# Changes to a nanobody directed at a glycosyl hydrolase family 38 C-terminal domain-containing protein

An isoleucine in a surface loop, next to a proline, was the most distinctive residue of the site. The target was a glycosyl hydrolase family 38 C-terminal domain-containing protein from Planctomycetia, and the binder was a nanobody of 118 residues. Every structure and outcome described here came from model prediction, and none from experiment.

Target sequence: MSELKHLEAIGPDATGLRTSMEWRNDRFAHVVDWIAGEQVFRLLESVEGTAEDFWPPSPALQDLSVEQRTQSRQVGVMVGMAGNSHWSMSMENDHLQRSLLFDVACRVADEEAGSLGTTYRSSVPVKIVDPIQKIAELSIAGRTCRIKIESTGRGELDDLEIDGNLIKITPTETPVSWPATVRWKYRLFG

Starting nanobody: QVQLVESGGGLVQAGGSLRLSCAASGSTFSLIFMGWYRQAPGKERELVAAINLTKGKTYYADSVKGRFTISRDNAKNTVYLQMNSLKPEDTAVYYCAALDEVEDILYWGQGTQVTVSS

The predicted pose of the binder on its target:
Amino acid sequence: MSELKHLEAIGPDATGLRTSMEWRNDRFAHVVDWIAGEQVFRLLESVEGTAEDFWPPSPALQDLSVEQRTQSRQVGVMVGMAGNSHWSMSMENDHLQRSLLFDVACRVADEEAGSLGTTYRSSVPVKIVDPIQKIAELSIAGRTCRIKIESTGRGELDDLEIDGNLIKITPTETPVSWPATVRWKYRLFG
Amino acid sequence: QVQLVESGGGLVQAGGSLRLSCAASGSTFSLIFMGWYRQAPGKERELVAAINLTKGKTYYADSVKGRFTISRDNAKNTVYLQMNSLKPEDTAVYYCAALDEVEDILYWGQGTQVTVSS
């Protein structure tokens, strides 16, 4: 079993984002922290299901590999299973933008699929600031970080919902034949 | 296809007011949001205000809260931006935007210049 330590998107001013993988019983959860020099502030934690959840609130990720794309760019790729569904998530840093891109997919075996998506619990206040471009802001002691839904190549944007301190990212794609791969992408900016 | 036509921009003194209009035409039956963005020279385009066309909920950038009001006329698929207490930093090209719920397509207008002189 490999273990991802973390991926960082830290700008020249020594601020930005870090995502870290944490093993939780039978799968990885991931957290996102705001980094300001030596200070670390928790922003997000993925909400994980259990082995009994065939359609967990976040991707069921059980293996990890990291690939260096360039001197400054890394991609972490995670895969796993829940029930008969196969889940994957890639994470890519961008130091210049202070951003982390998450590209998630689920291979769905048949039309009886349950809920798909990624759910985070926020440790800080969060609100929708642009319902048209699907952007939310996270507030950290006078600073802000953003979540933005990214297109998966169709022009359709997936759903971004805030329910108290829960952030739910849900694909809007509805398969018409099976098996099908459903994708959703989002970017965090520090 | 949706076409967005803005009007109402112009030159105004600081402290003054302007009202922008945006009319949507074409296949408008599934539009869910309309709103206004602005882009000043050398800056990113930013949301100013948006309104949910079904539920009426409004959204505002912090920089314009209390000064700007978005409203709509459902009969004509038109939204308005009432801009009061204008400041020189409000100077920008203002763009109308609309989001189609069914196709999840984002449409943009051509933009209208607002210039606030001191």

Residues were numbered sequentially along each chain, not by an antibody scheme. In the starting model, target I132 lay against binder F33 in CDR1, Y37 in the framework, A50 in CDR2, and L99 and L106 in CDR3. Binder F33, A50 and Y59 met target P131, and Y59 also reached target I128. Target D130 formed a hydrogen bond with binder Y37 and rested against binder L47. Binder D104 touched target E156, and binder K65 lay near target K127, both pairings of like charge. Each mutant was made from and compared with the working design, the best design up to that point.

Mutant 1. Under F33I, Y59D, D104E and L106I, predicted binding to the target was worse. The changes removed both aromatic rings beside target P131, reshaped a leucine on target I132 and kept an acid next to target E156. The mutant could not be placed reliably on the target, so the loss of nonpolar cover was only a possible cause.

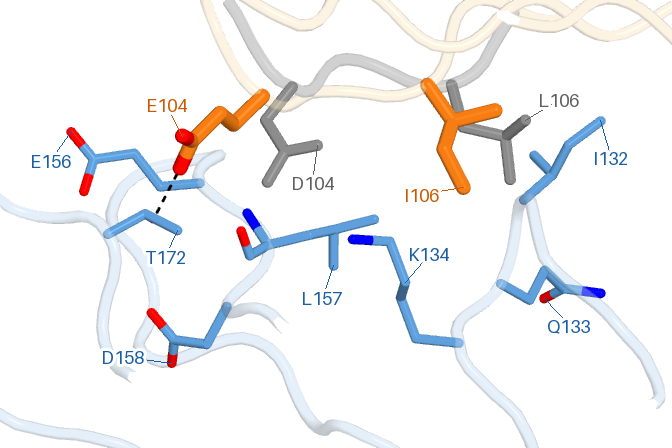
Binder changes D104E and L106I near target I132, Q133 and E156, with old side chains in gray, new ones in orange and target residues in blue. Here and below, any dashes link polar atoms that lie close in one sampled model; only those that persist from model to model count as bonds in the text.

Mutant 2. For M34F, G35A, Y59W and L106F, the computed effect was a decrease in binding. Binder M34 and G35 had only grazed target I132, whereas L106 had packed against it and Y59 against target I128 and P131. Every replacement was larger, which suggested crowding, although there was no dependable model of the complex to show it.

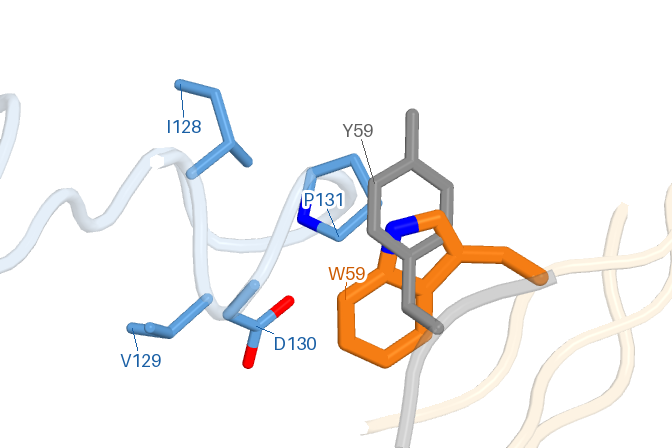
Binder change Y59W beside target I128, V129, D130 and P131.

Mutant 3. The mutant carrying F33R, G35I and Y59W was predicted to bind far less tightly than the working design. Arginine brought a charge to a position that had covered nonpolar target P131 and I132, and isoleucine added a branched side chain where glycine had none. Either could have disturbed the fit, as could the larger ring at binder position 59, but the new contacts remained uncertain.

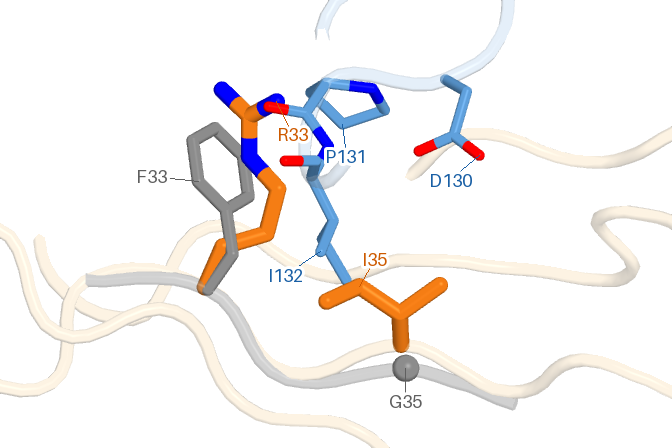
Binder changes F33R and G35I, laid onto the earlier pose, with target D130, P131 and I132.

Mutant 4. Introducing F33S, Y59P and D104E greatly lowered the predicted affinity. As in mutant 1, both rings on target P131 were lost, and no convincing arrangement of the complex emerged. Proline also lacks a backbone hydrogen bond donor and may have distorted the binder around position 59. The separate effects could not be told apart.

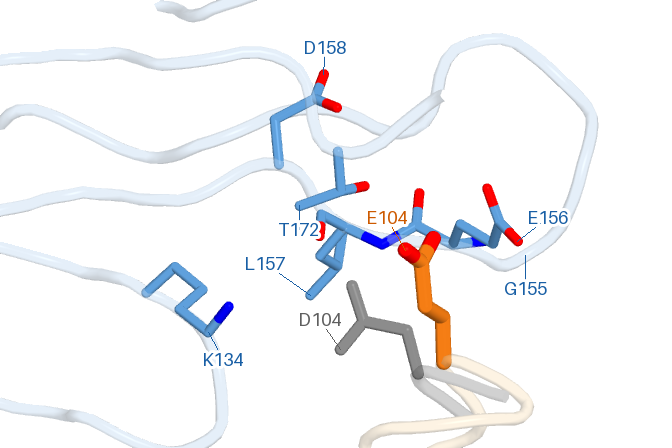
Binder change D104E, laid onto the earlier pose, with target G155, E156 and L157.

Mutant 5. G35Y, A50V, L99F and L106F rendered the nanobody a far weaker binder in the prediction. All the original residues had bordered target I132, and all were replaced by bulkier ones. The hollow that received this isoleucine may have been overfilled, though no trustworthy pose was available to check.

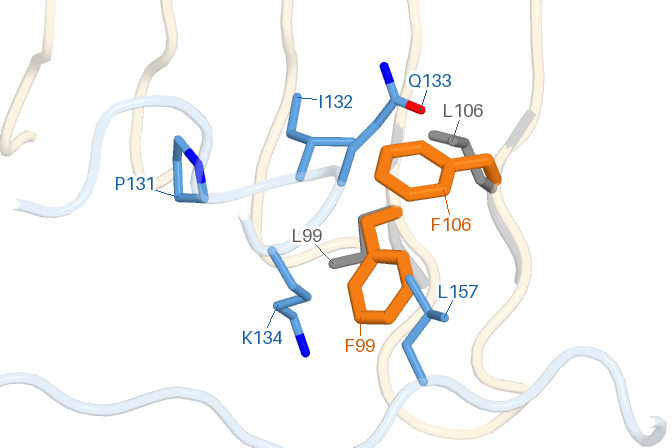
Binder changes L99F and L106F, laid onto the earlier pose, with target P131, I132 and Q133.

Mutant 6. Under M34V, E103K and D104L, modelled binding was worse. Binder D104 had packed against target E156, E103 had brushed it, and M34 had lain at the fringe of target I132. Removing two acids near a glutamate might have been expected to help, so the old contacts did not explain the result, and the new ones could not be established.

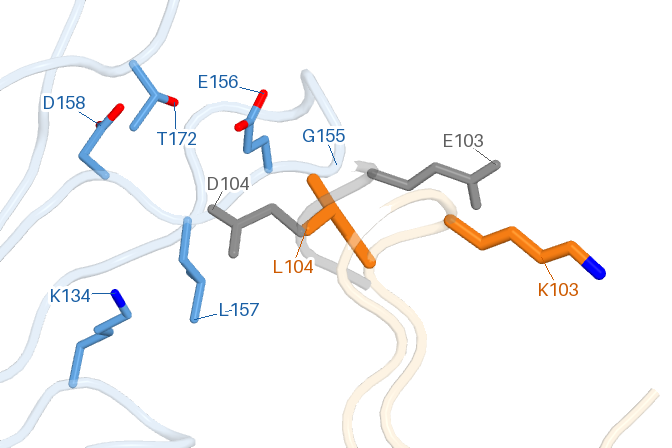
Binder changes D104L and E103K near target G155, E156, L157 and D158.

Mutant 7. For G35S, Y59N and L99I, the predicted effect was a large decrease in binding. Asparagine could not offer the broad face that binder Y59 had laid on target I128 and P131. The other changes added a polar group and moved a branch point beside target I132. Poorer packing at either place was plausible, but the mutant's position on the target was unresolved.

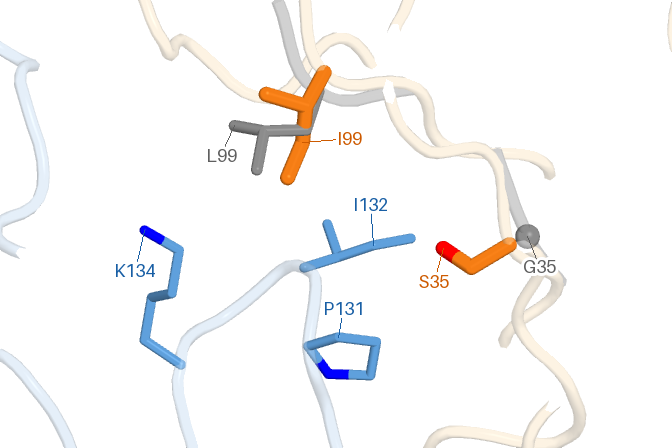
Binder changes L99I and G35S, laid onto the earlier pose, with target P131, I132 and K134.

Mutant 8. The mutant with F33A, L99M and D104H was predicted to bind about as tightly as the working design. Binder A33 lost target P131 and only skimmed I132, while M99 kept the packing on I132. Binder H104 lay against target S151, G155 and E156 and formed a hydrogen bond to the G155 backbone. Binder Y37 and Y59 gained hydrogen bonds to target Q133 and the V129 backbone, respectively, but some nearby packing was lost and binder E101 approached the like charge of target E156. Gains and losses apparently balanced, and the starting design was retained.

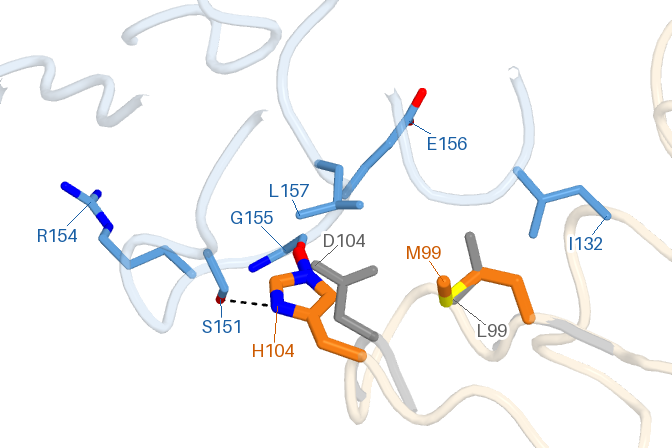
Binder changes D104H and L99M, with the old binder laid onto the new pose, near target I132, S151, G155 and E156.

Mutant 9. Introducing G35S, A50G and L106M sharply lowered the computed affinity. Glycine removed the methyl group with which binder A50 had met target P131 and I132, while the other changes altered the surroundings of I132. No reliable pose was found. The result suggested that even modest changes around this loop could be costly in combination.

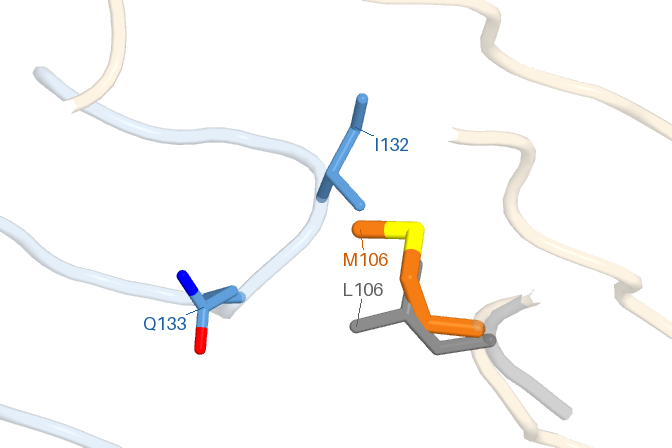
Binder change L106M, laid onto the earlier pose, with target I132 and Q133.

Mutant 10. M34F, A50I and I105T made predicted binding far weaker. Binder M34 and I105 had made only glancing contact with target I132 and G155, respectively, whereas A50 had sat directly against target P131 and I132. Excess bulk at position 50 was therefore a reasonable suspect, although it was not tested alone and the complex was poorly defined.

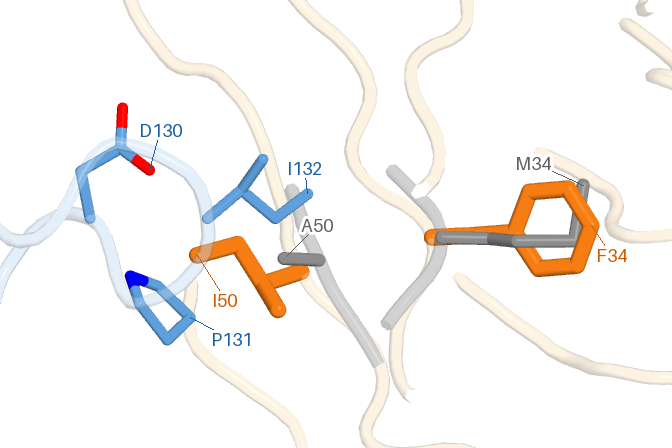
Binder changes A50I and M34F, laid onto the earlier pose, with target D130, P131 and I132.

Mutant 11. Under A50V, D104F and L106Y, binding was expected to be far worse. Larger side chains replaced two that had packed on target I132, and a nonpolar ring replaced the acid beside target E156. The new contacts could not be assigned. Together with mutants 5, 9 and 10, this was consistent with a space at binder position 50 that suited alanine.

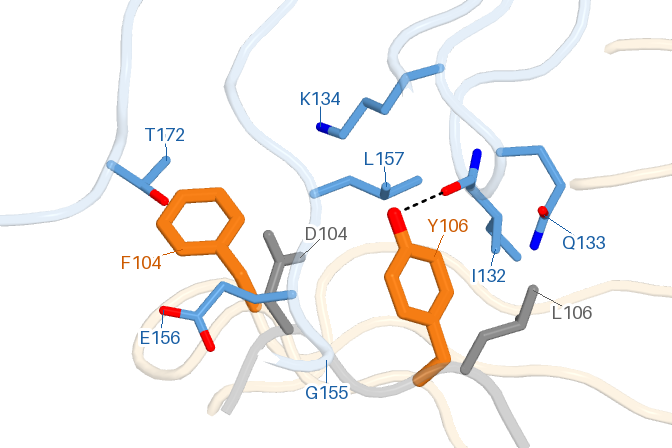
Binder changes D104F and L106Y near target I132, Q133, E156 and L157.

Mutant 12. For F29S, E101K and D104N, the computed effect was an increase in binding. Binder N104 kept the contact with target E156 and added packing on target L157, along with hydrogen bonding to the L157 backbone through both its main chain and its side chain. A neutral amide probably suited this acidic stretch because it could donate a hydrogen bond without being repelled. Binder positions 29 and 101 had no lasting contact before or after, though lysine may have improved the charge balance. All three changes entered the working design.

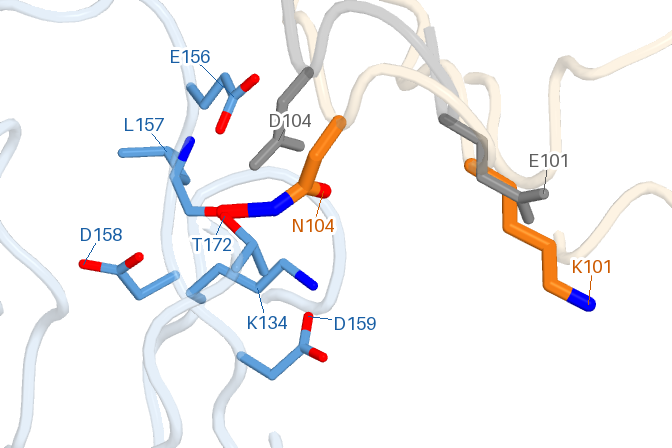
Binder changes D104N and E101K near target E156, L157, D158 and D159.

Mutant 13. The mutant bearing F33M, Y59H, A97Q and E103Q was predicted to bind far less tightly than the new working design. Binder F33 and Y59 had both rested on target P131, while A97 and E103 had scarcely reached target I132 and E156, respectively. A smaller, more polar ring at position 59 or added bulk at position 97 may have been responsible, but no dependable pose distinguished the possibilities.

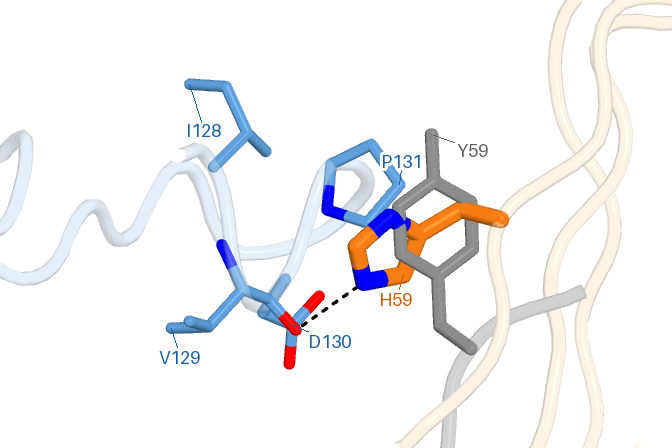
Binder change Y59H beside target I128, V129, D130 and P131.

Mutant 14. Introducing I32N, T58K and L99M greatly raised the predicted affinity. Binder M99 packed on target I132 as leucine had, and positions 32 and 58 remained without stable contacts. The nanobody shifted, however, so that its Y37 exchanged packing on target Q133 for a hydrogen bond and its L106 came against Q133. Binder N104 gained a hydrogen bond to target S151 and lost one to the L157 backbone, and binder A50 left target P131. The flexible methionine may have allowed this reseating, but it had also been present in the neutral mutant 8 and could not be credited alone. All three changes were carried forward.

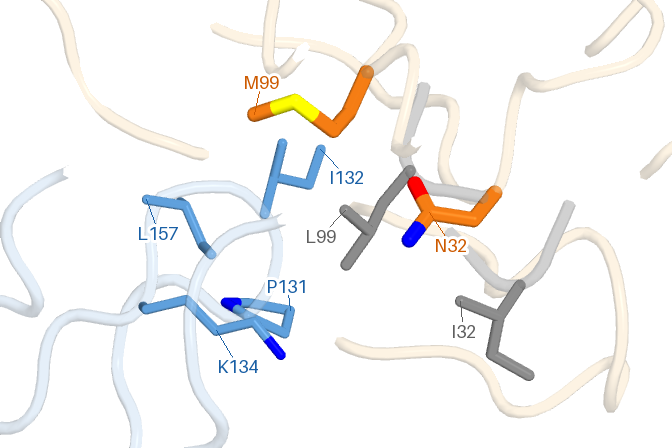
Binder changes L99M and I32N with target P131, I132, K134 and L157.

Mutant 15. F33V, G35T, Y59V and M99F rendered modelled binding far weaker. Short, branched side chains replaced the rings on target P131 and the glycine near target I132, and a rigid ring replaced the methionine. The mutant had no well-defined placement. As in mutant 5, bulk at binder positions 35 and 99 may have left too little room for the target isoleucine.

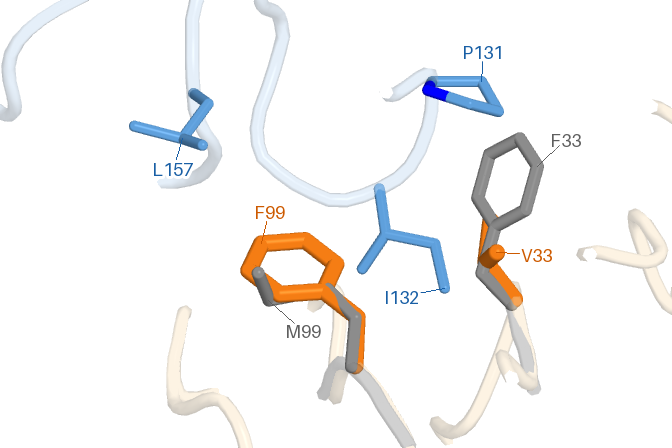
Binder changes F33V and M99F, laid onto the earlier pose, with target P131, I132 and L157.

Mutant 16. Under T54I, M99R, E103T and N104L, predicted binding was far worse. Binder R99 no longer packed on target I132, instead forming a hydrogen bond to its backbone and leaning on target L157. Binder L104 touched target G155, E156 and L157 but could not keep the hydrogen bond to S151. Extra packing by binder A50 and L106 did not compensate, and positions 54 and 103 stayed out of steady contact. The likely cost was a charge at a nonpolar position together with a hydrocarbon at a polar one.

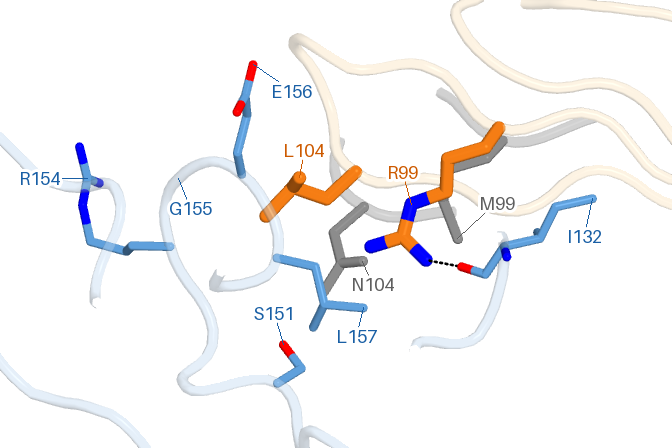
Binder changes N104L and M99R near target I132, S151, G155, E156 and L157.

Mutant 17. For G35D, K101P, V102L and L106K, the predicted effect was a large decrease in binding. In the working design, binder K101 now lay against target E156, V102 grazed target G155, and L106 packed on target Q133. Proline removed a positive charge beside the glutamate and constrained CDR3, while aspartate and lysine placed charges near the loop bearing target I132. Any of these could have mattered, and the new interface was too uncertain to interpret.

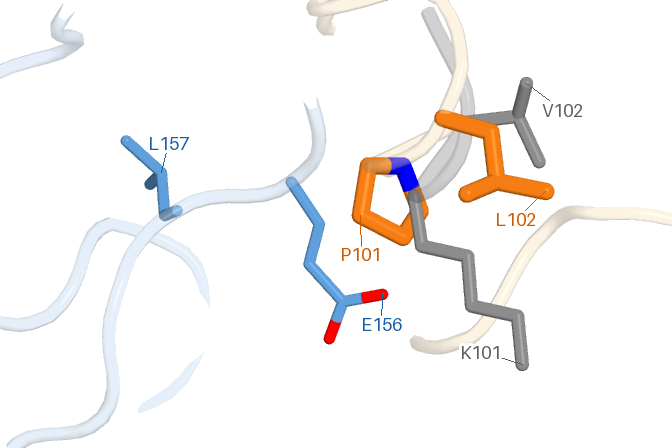
Binder changes V102L and K101P, laid onto the earlier pose, with target E156 and L157.

Mutant 18. The mutant with S30N, F33S, T54I and E103T was predicted to bind more tightly than the working design. Binder S33 gave up the packing on target P131 and only brushed I132, and the other changed positions had no persistent contacts. Binder Y59 gained packing on target V129 and a hydrogen bond to its backbone, and N104 gained a hydrogen bond to the target G155 backbone. Removing the ring may have let these residues settle closer. F33S had also occurred in mutant 4, and T54I and E103T in mutant 16, so those losses probably reflected the accompanying changes or the background. All four changes were kept.

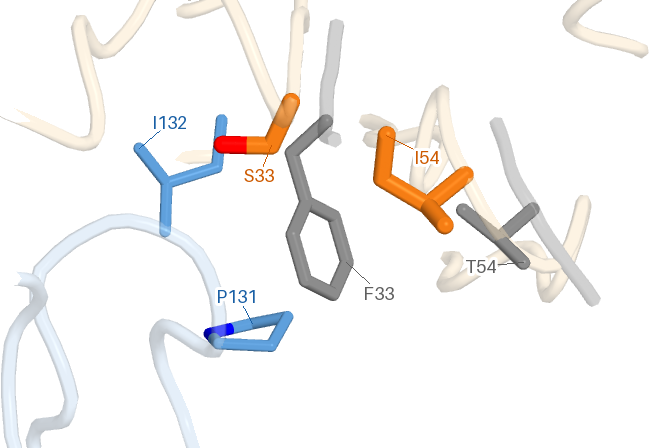
Binder changes F33S and T54I with target P131 and I132.

Mutant 18 was the best design overall and was predicted to bind far better than the starting nanobody, with a confidently modelled interface. It combined F29S, S30N, I32N, F33S, T54I, T58K, L99M, E101K, E103T and D104N.

Final nanobody: QVQLVESGGGLVQAGGSLRLSCAASGSTSNLNSMGWYRQAPGKERELVAAINLIKGKKYYADSVKGRFTISRDNAKNTVYLQMNSLKPEDTAVYYCAAMDKVTNILYWGQGTQVTVSS

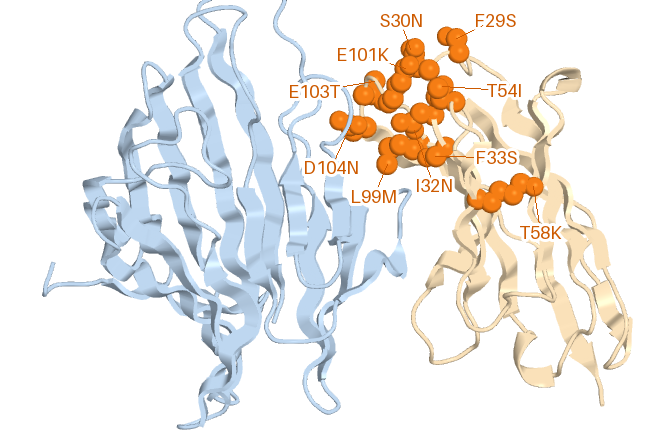
The whole final complex, with the target in pale blue, the binder in pale orange and side chains that differ from the start as orange spheres.

The predictions favored a binder that held two parts of this target. At the first, target I132 was met by a small alanine at binder position 50 and a flexible, nonpolar methionine at 99. Around them, binder Y37 formed hydrogen bonds to target D130 and Q133, L47 packed on target D130 and P131, and L106 rested on target Q133. Tyrosine at binder position 59 both covered target P131 and bonded to the V129 backbone, and binder D62 formed a salt bridge with target K127. A ring at binder position 33 was dispensable in this setting.

At the second part, the predictions favored neutral hydrogen bonding at binder position 104, where asparagine engaged target S151 and the backbones of G155 and L157. They also favored a less acidic CDR3, whose K101 paired with target E156 backbone to backbone. They disfavored mutants that added a side chain at binder G35, resized A50, replaced M34, Y59 or L106, or placed phenylalanine or arginine at 99 or a purely nonpolar side chain at 104. Because every mutant combined several changes, these preferences at single positions remained inferences.